# Substitutions in a minibinder against FabG

The starting design was an 83-residue minibinder that lay against the bacterial 3-oxoacyl-[acyl-carrier-protein] reductase FabG, pairing its strands with the target's backbone. Every structure and binding outcome here came from computation, and none was measured.

Target sequence: MKLSKKGVKAAALALNVGDTASFGTFAQNVAQLLQQRWQRDTFDYLLNNAGIGLNVPFAETSEAQFDELMNIQFKGPFFLTQRLLPLLADKGRILNVSSGLARFALPGYAAYAAMKGAMEVLTRYQAKELGGRGISVNIIAPGAIETDFGGGNSAG

Starting binder: MSKKKLPPYIYVDENGMVVIEALEKDEDELDIEFAFKILDKYKGLKKGSYKFEFIYPKSIDILEFETLEELFEKVRKVEEEEN

Folding the sequences together gives this model.
Amino acid sequence: MKLSKKGVKAAALALNVGDTASFGTFAQNVAQLLQQRWQRDTFDYLLNNAGIGLNVPFAETSEAQFDELMNIQFKGPFFLTQRLLPLLADKGRILNVSSGLARFALPGYAAYAAMKGAMEVLTRYQAKELGGRGISVNIIAPGAIETDFGGGNSAG
Amino acid sequence: MSKKKLPPYIYVDENGMVVIEALEKDEDELDIEFAFKILDKYKGLKKGSYKFEFIYPKSIDILEFETLEELFEKVRKVEEEEN
């Protein structure tokens, strides 16, 4: 029985992406796991798909709701990626996820869409600054217009 | 003869749950194909129209596509021109 095939099952690590104070310990745990499971110092791919929904009129969005979105969708991914960079292999890859809502206005999504727009800007800077290591950084924006419901004119 | 690698990856899902795993990658599989295989495994993308900003170290491309197959064809073209 081959250990590499036995040991390739996912290790689900609990992480609150909104709690950046925990990222240093998390990165140490990742480094240890890479050694134990794969006998490596680095991983090859980082995929950031963190994103919680919020549909609240702009005038009624609370600071608490805003802070939660900021922490999960932008600040967390920003500093998690930063903290994991020493463990990301040269020529590695980062894929970030945006939304079509960053390009189209739909009532209730101002805070959500703003965070996704920020991720689009961040991706361009990450790609530019990490290019010297051969690291590619890309972002995909899933379509916000794929359903009739997404028009914002009949549903809240 | 299979020419496969087991690149470790980190996936952060919609709820902030983090997964660390290695998945088999074929030698001829584009990096972006492999990344979407991971996203599909965790149901990370909906079907529909997509916009993709494909940023290489030397260039910035904005690729719009309706299907993943269309995206991969466009990426292969760009990578052939970069070589």

The binder's first strand ran along target Tyr45 to Asn49, its second along target Ala11 to Leu13, and its third along target Ile139 to Gly143. Binder Pro8, Ile10, Val18 and Ile20 met a hydrophobic surface that included the target's Phe26, Val30, Trp38 and Phe43. The binder's first helix covered target Tyr45, Leu47 and Leu95, while binder Glu53 formed salt bridges with target Arg103 and Arg124.

Each mutant was made from, and compared with, the current lead, meaning the best design up to that point.

## Y50R

Predicted affinity following Y50R turned out lower. Tyr50, on the binder's third strand, had rested against target Ile140 and Pro142, whereas arginine only grazed target Gly100, Phe104 and Gly143. A flexible, charged side chain was probably a poor replacement for a ring on that nonpolar patch.

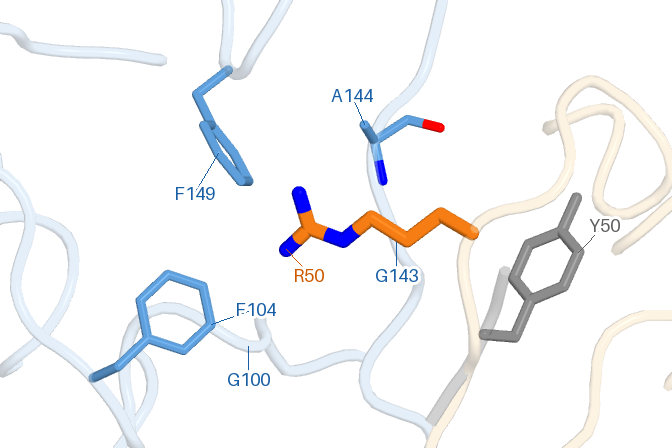
Y50R with the old binder laid onto the new pose, showing the old side chain in gray, the new one in orange, and target residues including Gly100, Phe104 and Gly143 in blue. The close-ups each come from a single predicted structure, whose polar contacts are dashed; the text follows the consensus of the predictions, so the two can differ.

## D13N

Here's what D13N did to this binder: it lowered the modelled affinity. At this first-strand position, both aspartate and asparagine made only glancing contact with target Asn49 and Ala50. Neighboring binder Glu14 lost its backbone hydrogen bond to target Gly51, but other contacts were gained, so the cause remained unclear.

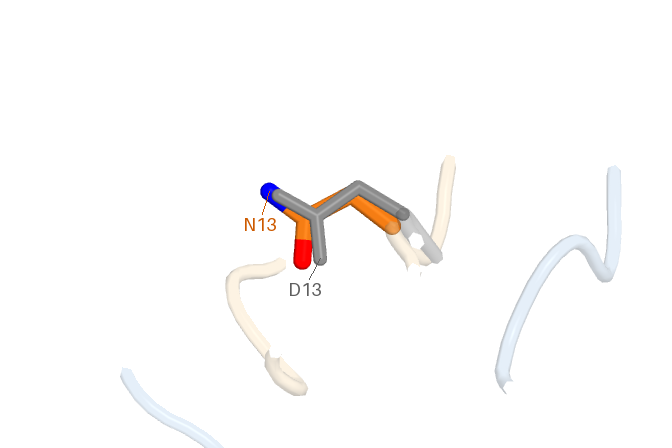
D13N, with no target residue close enough to be drawn.

## Y9L+G44S

Given Y9L+G44S, the binder was expected to bind the target worse. Leucine on the first strand still leaned on target Tyr45, as tyrosine had. In the loop after the first helix, serine lost the backbone hydrogen bond that Gly44 had made to target Asn49. That bond may have needed glycine's flexibility, although neither substitution was tested alone.

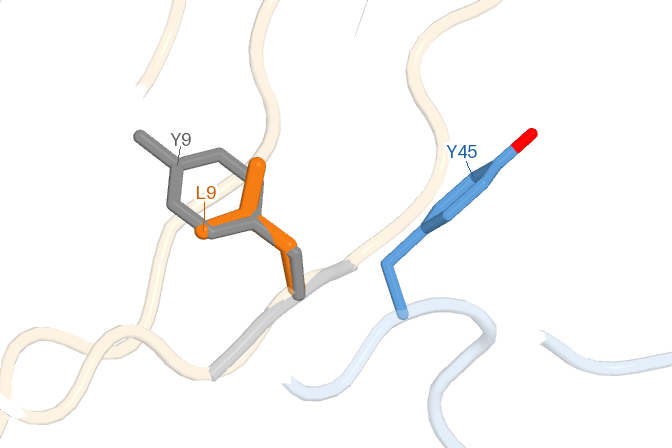
Y9L beside target Tyr45.

## F36N+E53I

Computed affinity after F36N+E53I came out far lower. Binder Phe36, on the first helix, had covered target Ile140, and binder Glu53 had paired with target Arg103 and Arg124. The mutant could not be placed reliably, so its contacts were unknown. Removing both a hydrophobic ring and a complementary charge plausibly undermined this side of the interface.

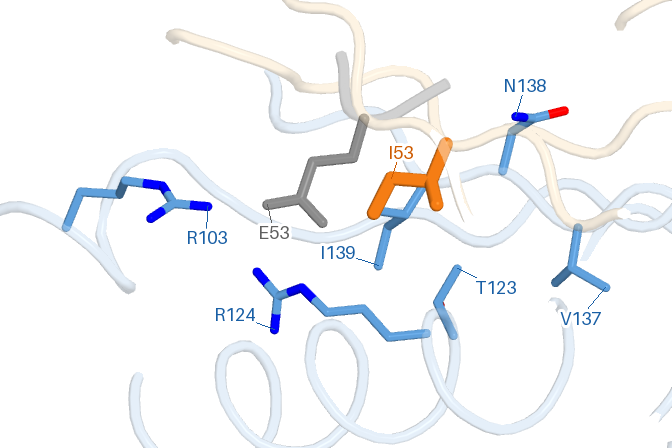
E53I laid onto the earlier design's pose, near target Arg103, Arg124 and Ile139.

## V18L+D31M

What V18L+D31M did was lower predicted affinity sharply. Val18, on the binder's second strand, had fitted against target Leu15 and Phe26. Asp31, on its first helix, had a hydrogen bond to target Tyr45 and a salt bridge to target Arg93. Methionine could replace neither polar interaction, and leucine added bulk, but no dependable pose emerged to show which mattered.

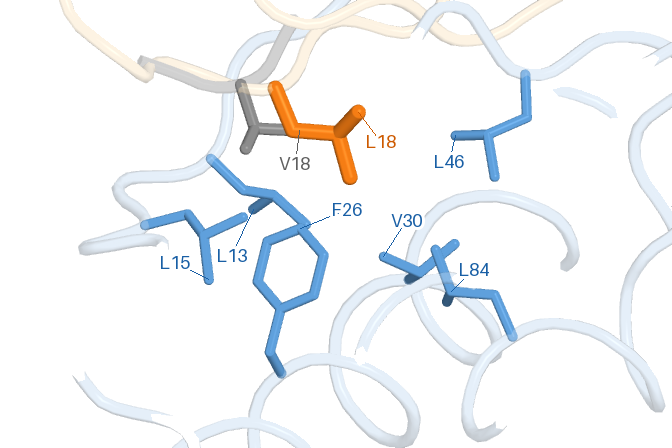
V18L among target Leu13, Leu15, Phe26 and Val30.

## P8S+I38W

With P8S+I38W, the binder was predicted to bind far worse. Binder Pro8, in the loop before the first strand, had nestled among target Leu34, Trp38, Arg40 and Phe43. Serine added hydrogen bonds, including to target Arg40, but gave up Leu34 and Trp38. On the binder's helix, Trp38 only brushed target Leu47, where isoleucine had packed. Either loss of nonpolar contact could have contributed.

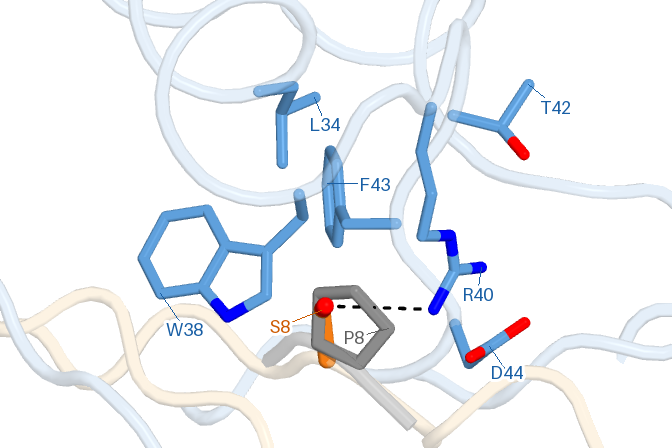
P8S near target Leu34, Trp38, Arg40 and Phe43.

## I38Y+F54H

Modelled affinity following I38Y+F54H turned out much lower. Binder Ile38 had sat against target Leu47, and Phe54, on the binder's third strand, against target Asn138. Both replacements brought in more polar groups, and tyrosine also needed more room. With no trustworthy placement for this mutant, those remained only possible explanations.

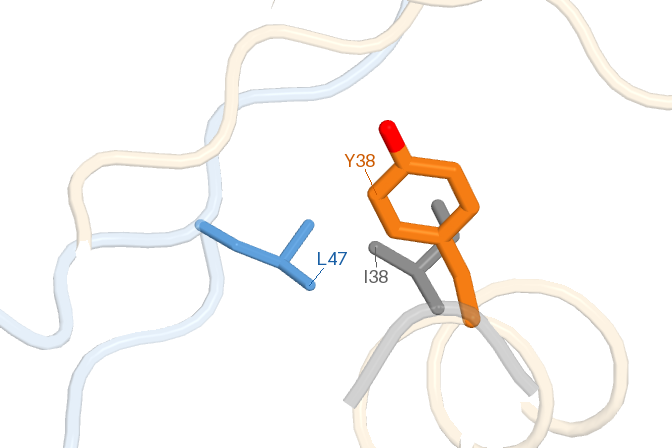
I38Y beside target Leu47.

## K43I

Here's what K43I did: it raised predicted affinity, and this mutant became the current lead. Lys43, at the end of the binder's first helix, had no consistent target contact, and isoleucine only skimmed target Asn49. Elsewhere on that helix, Ile32 gained packing on target Arg93 and Phe36 on target Leu95, while some first-strand contacts slipped. The benefit may have been indirect, through how the helix settled.

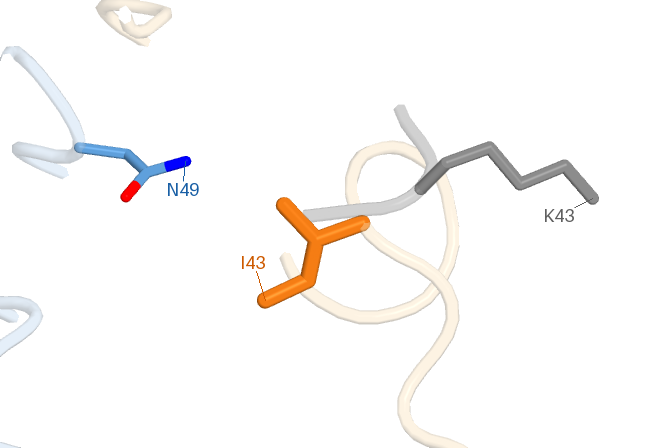
K43I beside target Asn49.

## I38W

Given I38W, the current lead was expected to bind far worse. Tryptophan packed on target Leu47 as isoleucine had, but adjacent binder Leu39 lost target Val97. The large ring may have kept the helix from seating properly. This substitution was costly without P8S, and it fitted the poor showing of both earlier mutants with an aromatic residue here.

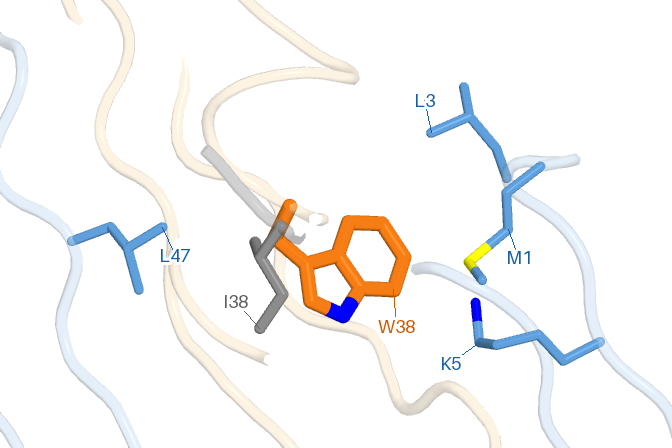
I38W with target Met1, Leu3, Lys5 and Leu47.

## Y42K+P57E

Predicted affinity following Y42K+P57E turned out higher, and both substitutions joined K43I in the current lead. Neither tyrosine nor lysine at binder helix position 42 held a lasting target contact. At loop position 57, glutamate kept proline's backbone hydrogen bond to target Lys128. A negative charge near that lysine may have helped, as might a more soluble helix surface, but the direct contacts did not explain the gain.

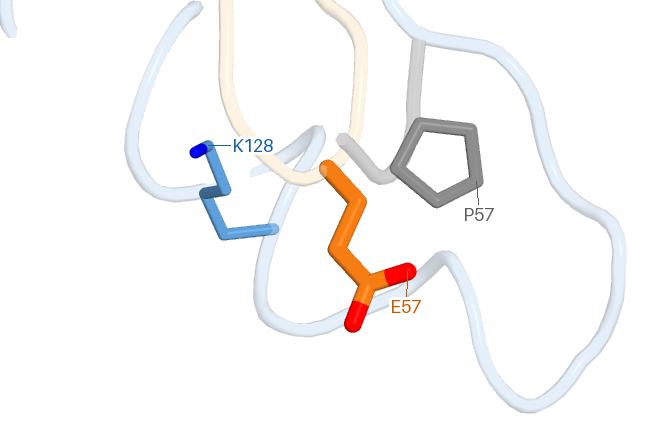
P57E beside target Lys128.

## E53R

The effect of E53R was to lower computed affinity. In the current lead, Glu53 on the third strand had a salt bridge to target Arg124 and backbone hydrogen bonds involving target Asn138 and Ile139. Arginine lost these and made only faint contact with target Ile139 through Ala141. Placing a positive charge near the target's arginines probably loosened the strand.

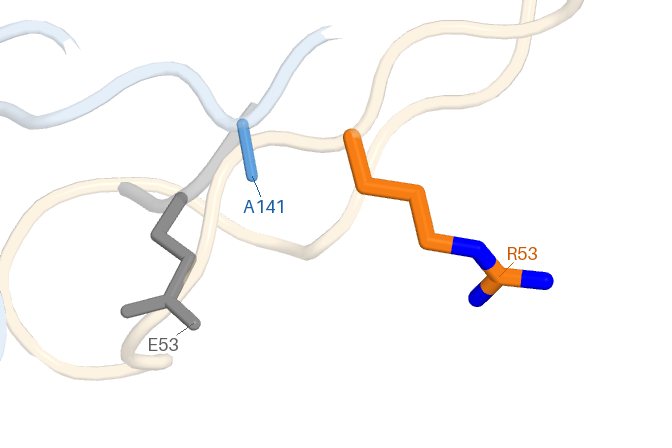
E53R near target Ala141, with the old binder laid onto the new pose.

## I10M+F34I

Carrying I10M+F34I, the binder was predicted to bind much worse. Methionine on the first strand kept Ile10's partners, target Val30, Phe43, Leu46 and Leu84. On the helix, isoleucine lost the contact that Phe34 had made with target Tyr45. The missing aromatic packing was one plausible cost and methionine's extra flexibility another, and this mutant could not separate them.

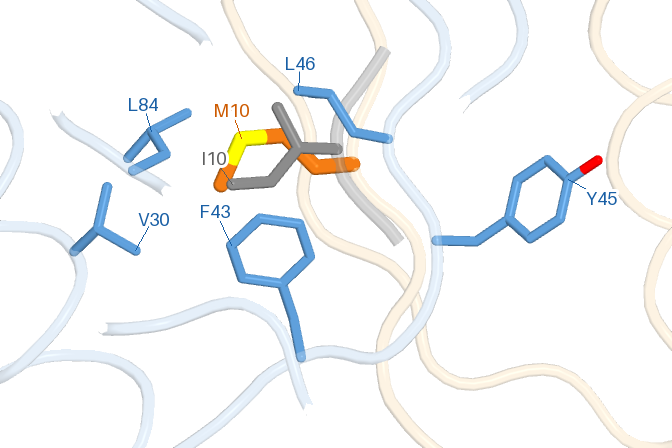
I10M among target Val30, Phe43, Leu46 and Leu84.

## A22W+F54S

Modelled affinity after A22W+F54S came out lower. Tryptophan at binder loop position 22 kept alanine's contact with target Trp38 and spread across target Val8, Lys9 and Ala10. Binder Ser54 hydrogen-bonded to target Asn138, which Phe54 had only grazed in the current lead. However, binder Tyr50, Phe52 and Glu53 each lost contact with part of the target, suggesting that a less settled third strand outweighed the additions.

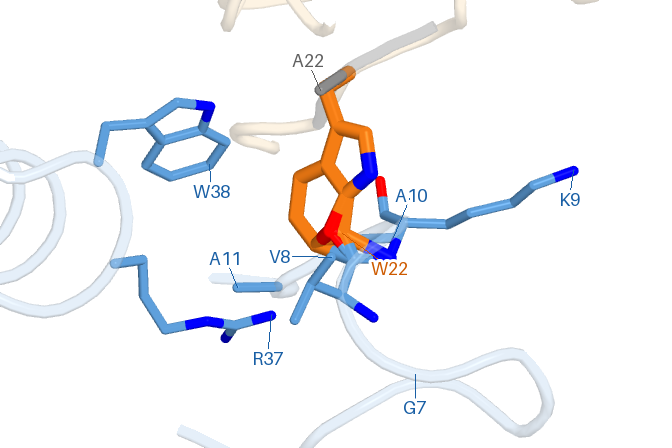
A22W with target Val8, Lys9, Ala10 and Trp38.

## E53Y

Here's what E53Y did to the current lead: it reduced predicted affinity. Tyrosine preserved the backbone pairing with target Ile139, hydrogen-bonded to target Arg103 and lay against target Glu120. It could not keep the salt bridge to target Arg124, and the new neutral contacts apparently fell short of replacing it.

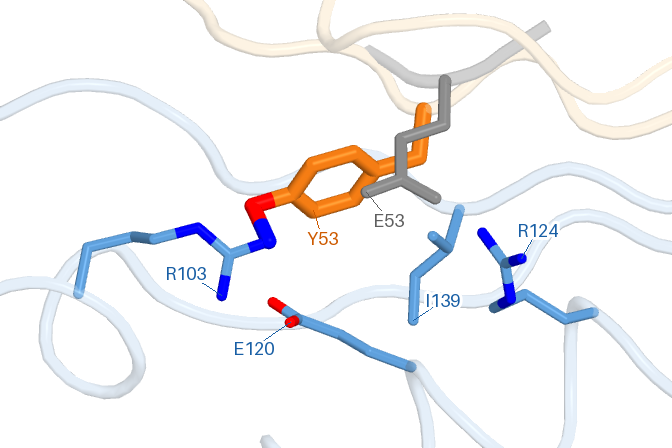
E53Y among target Arg103, Glu120, Arg124 and Ile139.

## E53I

Given E53I alone, the binder was expected to bind far worse. Isoleucine still touched target Ile139 but lost both the backbone pairing with it and the salt bridge to target Arg124. Although isoleucine generally suits strands, it offered nothing to these charged surroundings. Together with the arginine and tyrosine results, this pointed to a preference for glutamate's negative charge.

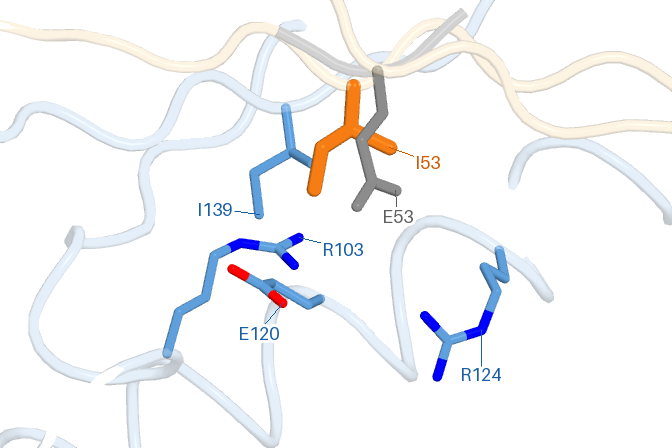
E53I among target Arg103, Glu120, Arg124 and Ile139.

## Y11P+V12H

Computed affinity following Y11P+V12H turned out far lower. On the binder's first strand, Tyr11 had packed on target Leu47 and hydrogen-bonded to Asn49, while Val12 had paired with the backbone of both and touched target Val17 and Asn48. The mutant had no reliable pose. Proline lacks an amide hydrogen and tends to disrupt strands, and histidine may have fitted valine's space poorly.

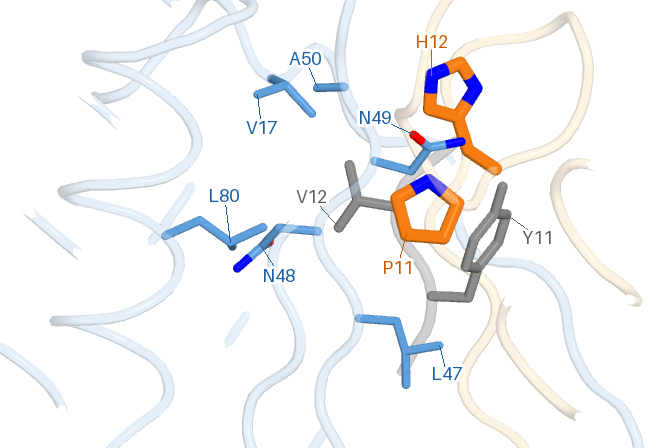
Y11P+V12H laid onto the earlier design's pose, near target Val17, Leu47, Asn48 and Asn49.

## I10F+F52I

What I10F+F52I did was cut modelled affinity steeply. Binder Phe10 reached target Phe26 and Leu80 but left Val30, and binder Ile20 lost target Leu13 and Leu34, hinting that the ring rearranged this hydrophobic cluster. On the third strand, isoleucine kept Phe52's contact with target Asn138 but lost Ile139 and Ile140. Either change could have driven the drop.

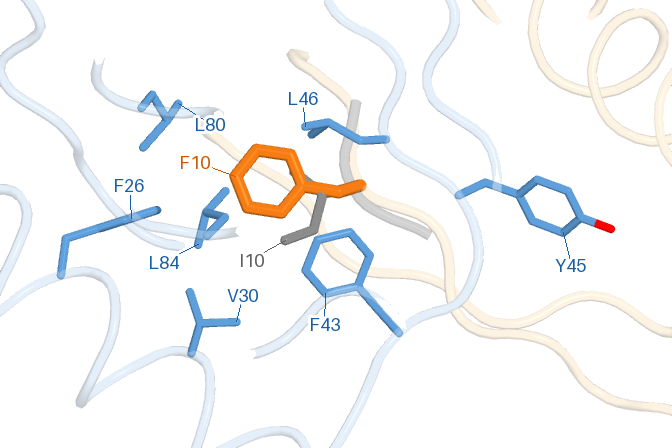
I10F among target Phe26, Val30, Phe43, Leu46, Leu80 and Leu84.

## Y50W

With Y50W, the binder was predicted to bind much worse. Tryptophan retained tyrosine's contacts with target Ile140 and Pro142, lost target Ile145, and added target Ala141 and Thr147. Those changes did not readily explain so large a drop. Since arginine had also fared worse, tyrosine's particular size and shape seemed to matter.

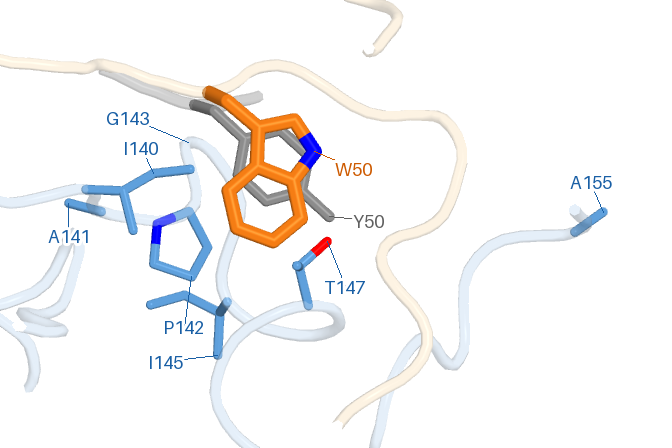
Y50W near target Ile140, Ala141, Pro142, Ile145 and Thr147.

## M17E+F52L

Predicted affinity following M17E+F52L turned out higher, and both substitutions were kept. On the second strand, Met17 had lightly touched target Ala14 and Leu15, and glutamate was similarly peripheral beside target Leu15 and Asn16. Nearby, binder Asn15 gained a backbone hydrogen bond to target Asn16. Binder Leu52 gave up target Asn138 and Ile139 but held Ile140, which the earlier Ile52 had lost. Leucine's shape may have suited that spot, though neither substitution could be credited alone.

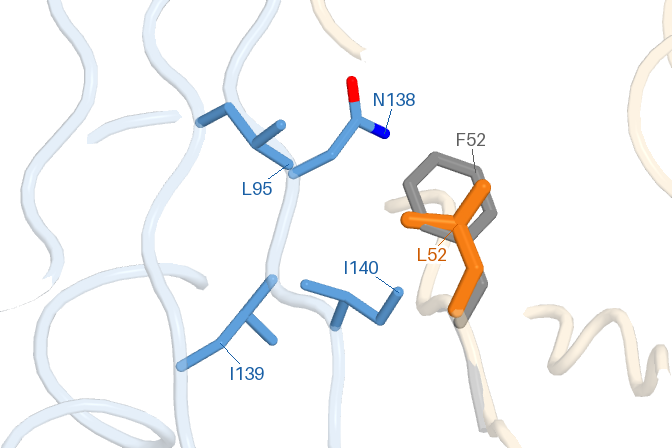
F52L with target Leu95, Asn138, Ile139 and Ile140.

## The resulting design

The best design overall carried M17E+Y42K+K43I+F52L+P57E. It was predicted to bind far better than the starting design, and its interface was modelled with confidence.

Final binder: MSKKKLPPYIYVDENGEVVIEALEKDEDELDIEFAFKILDKKIGLKKGSYKLEFIYEKSIDILEFETLEELFEKVRKVEEEEN

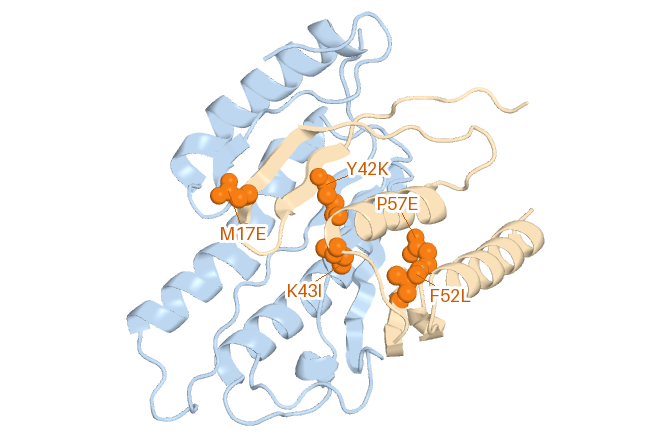
The whole final complex, with the target in pale blue, the binder in pale orange, and side chains that differ from the start as orange spheres.

## What this target wanted from a binder

The predictions favored intact strand pairing, with binder Ile10 and Val12 along target Tyr45 to Asn49, and binder Ser49, Lys51 and Glu53 along target Ile139 to Ala144. Around that backbone, the best design kept compact nonpolar side chains at binder Pro8, Ile10, Val12, Val18 and Ile38, plus Phe34 against target Tyr45 and Phe36 against target Leu95 and Ile140. Most of these were changed only in pairs, so their individual requirements remained less certain.

The clearest predicted preferences on the binder were for isoleucine at 38 against target Leu47, tyrosine at 50 against target Ile140 and Pro142, and glutamate at 53 near target Arg103 and Arg124. Gains came mostly from mutants altered at the margins of the interface, with leucine accepted at binder position 52.

The predictions argued against aromatic bulk at binder position 38, tryptophan or arginine at 50, loss of the negative charge at 53, and probably proline within the first strand. They favored preserving the fit of the central side chains over enlarging them to reach more of the target.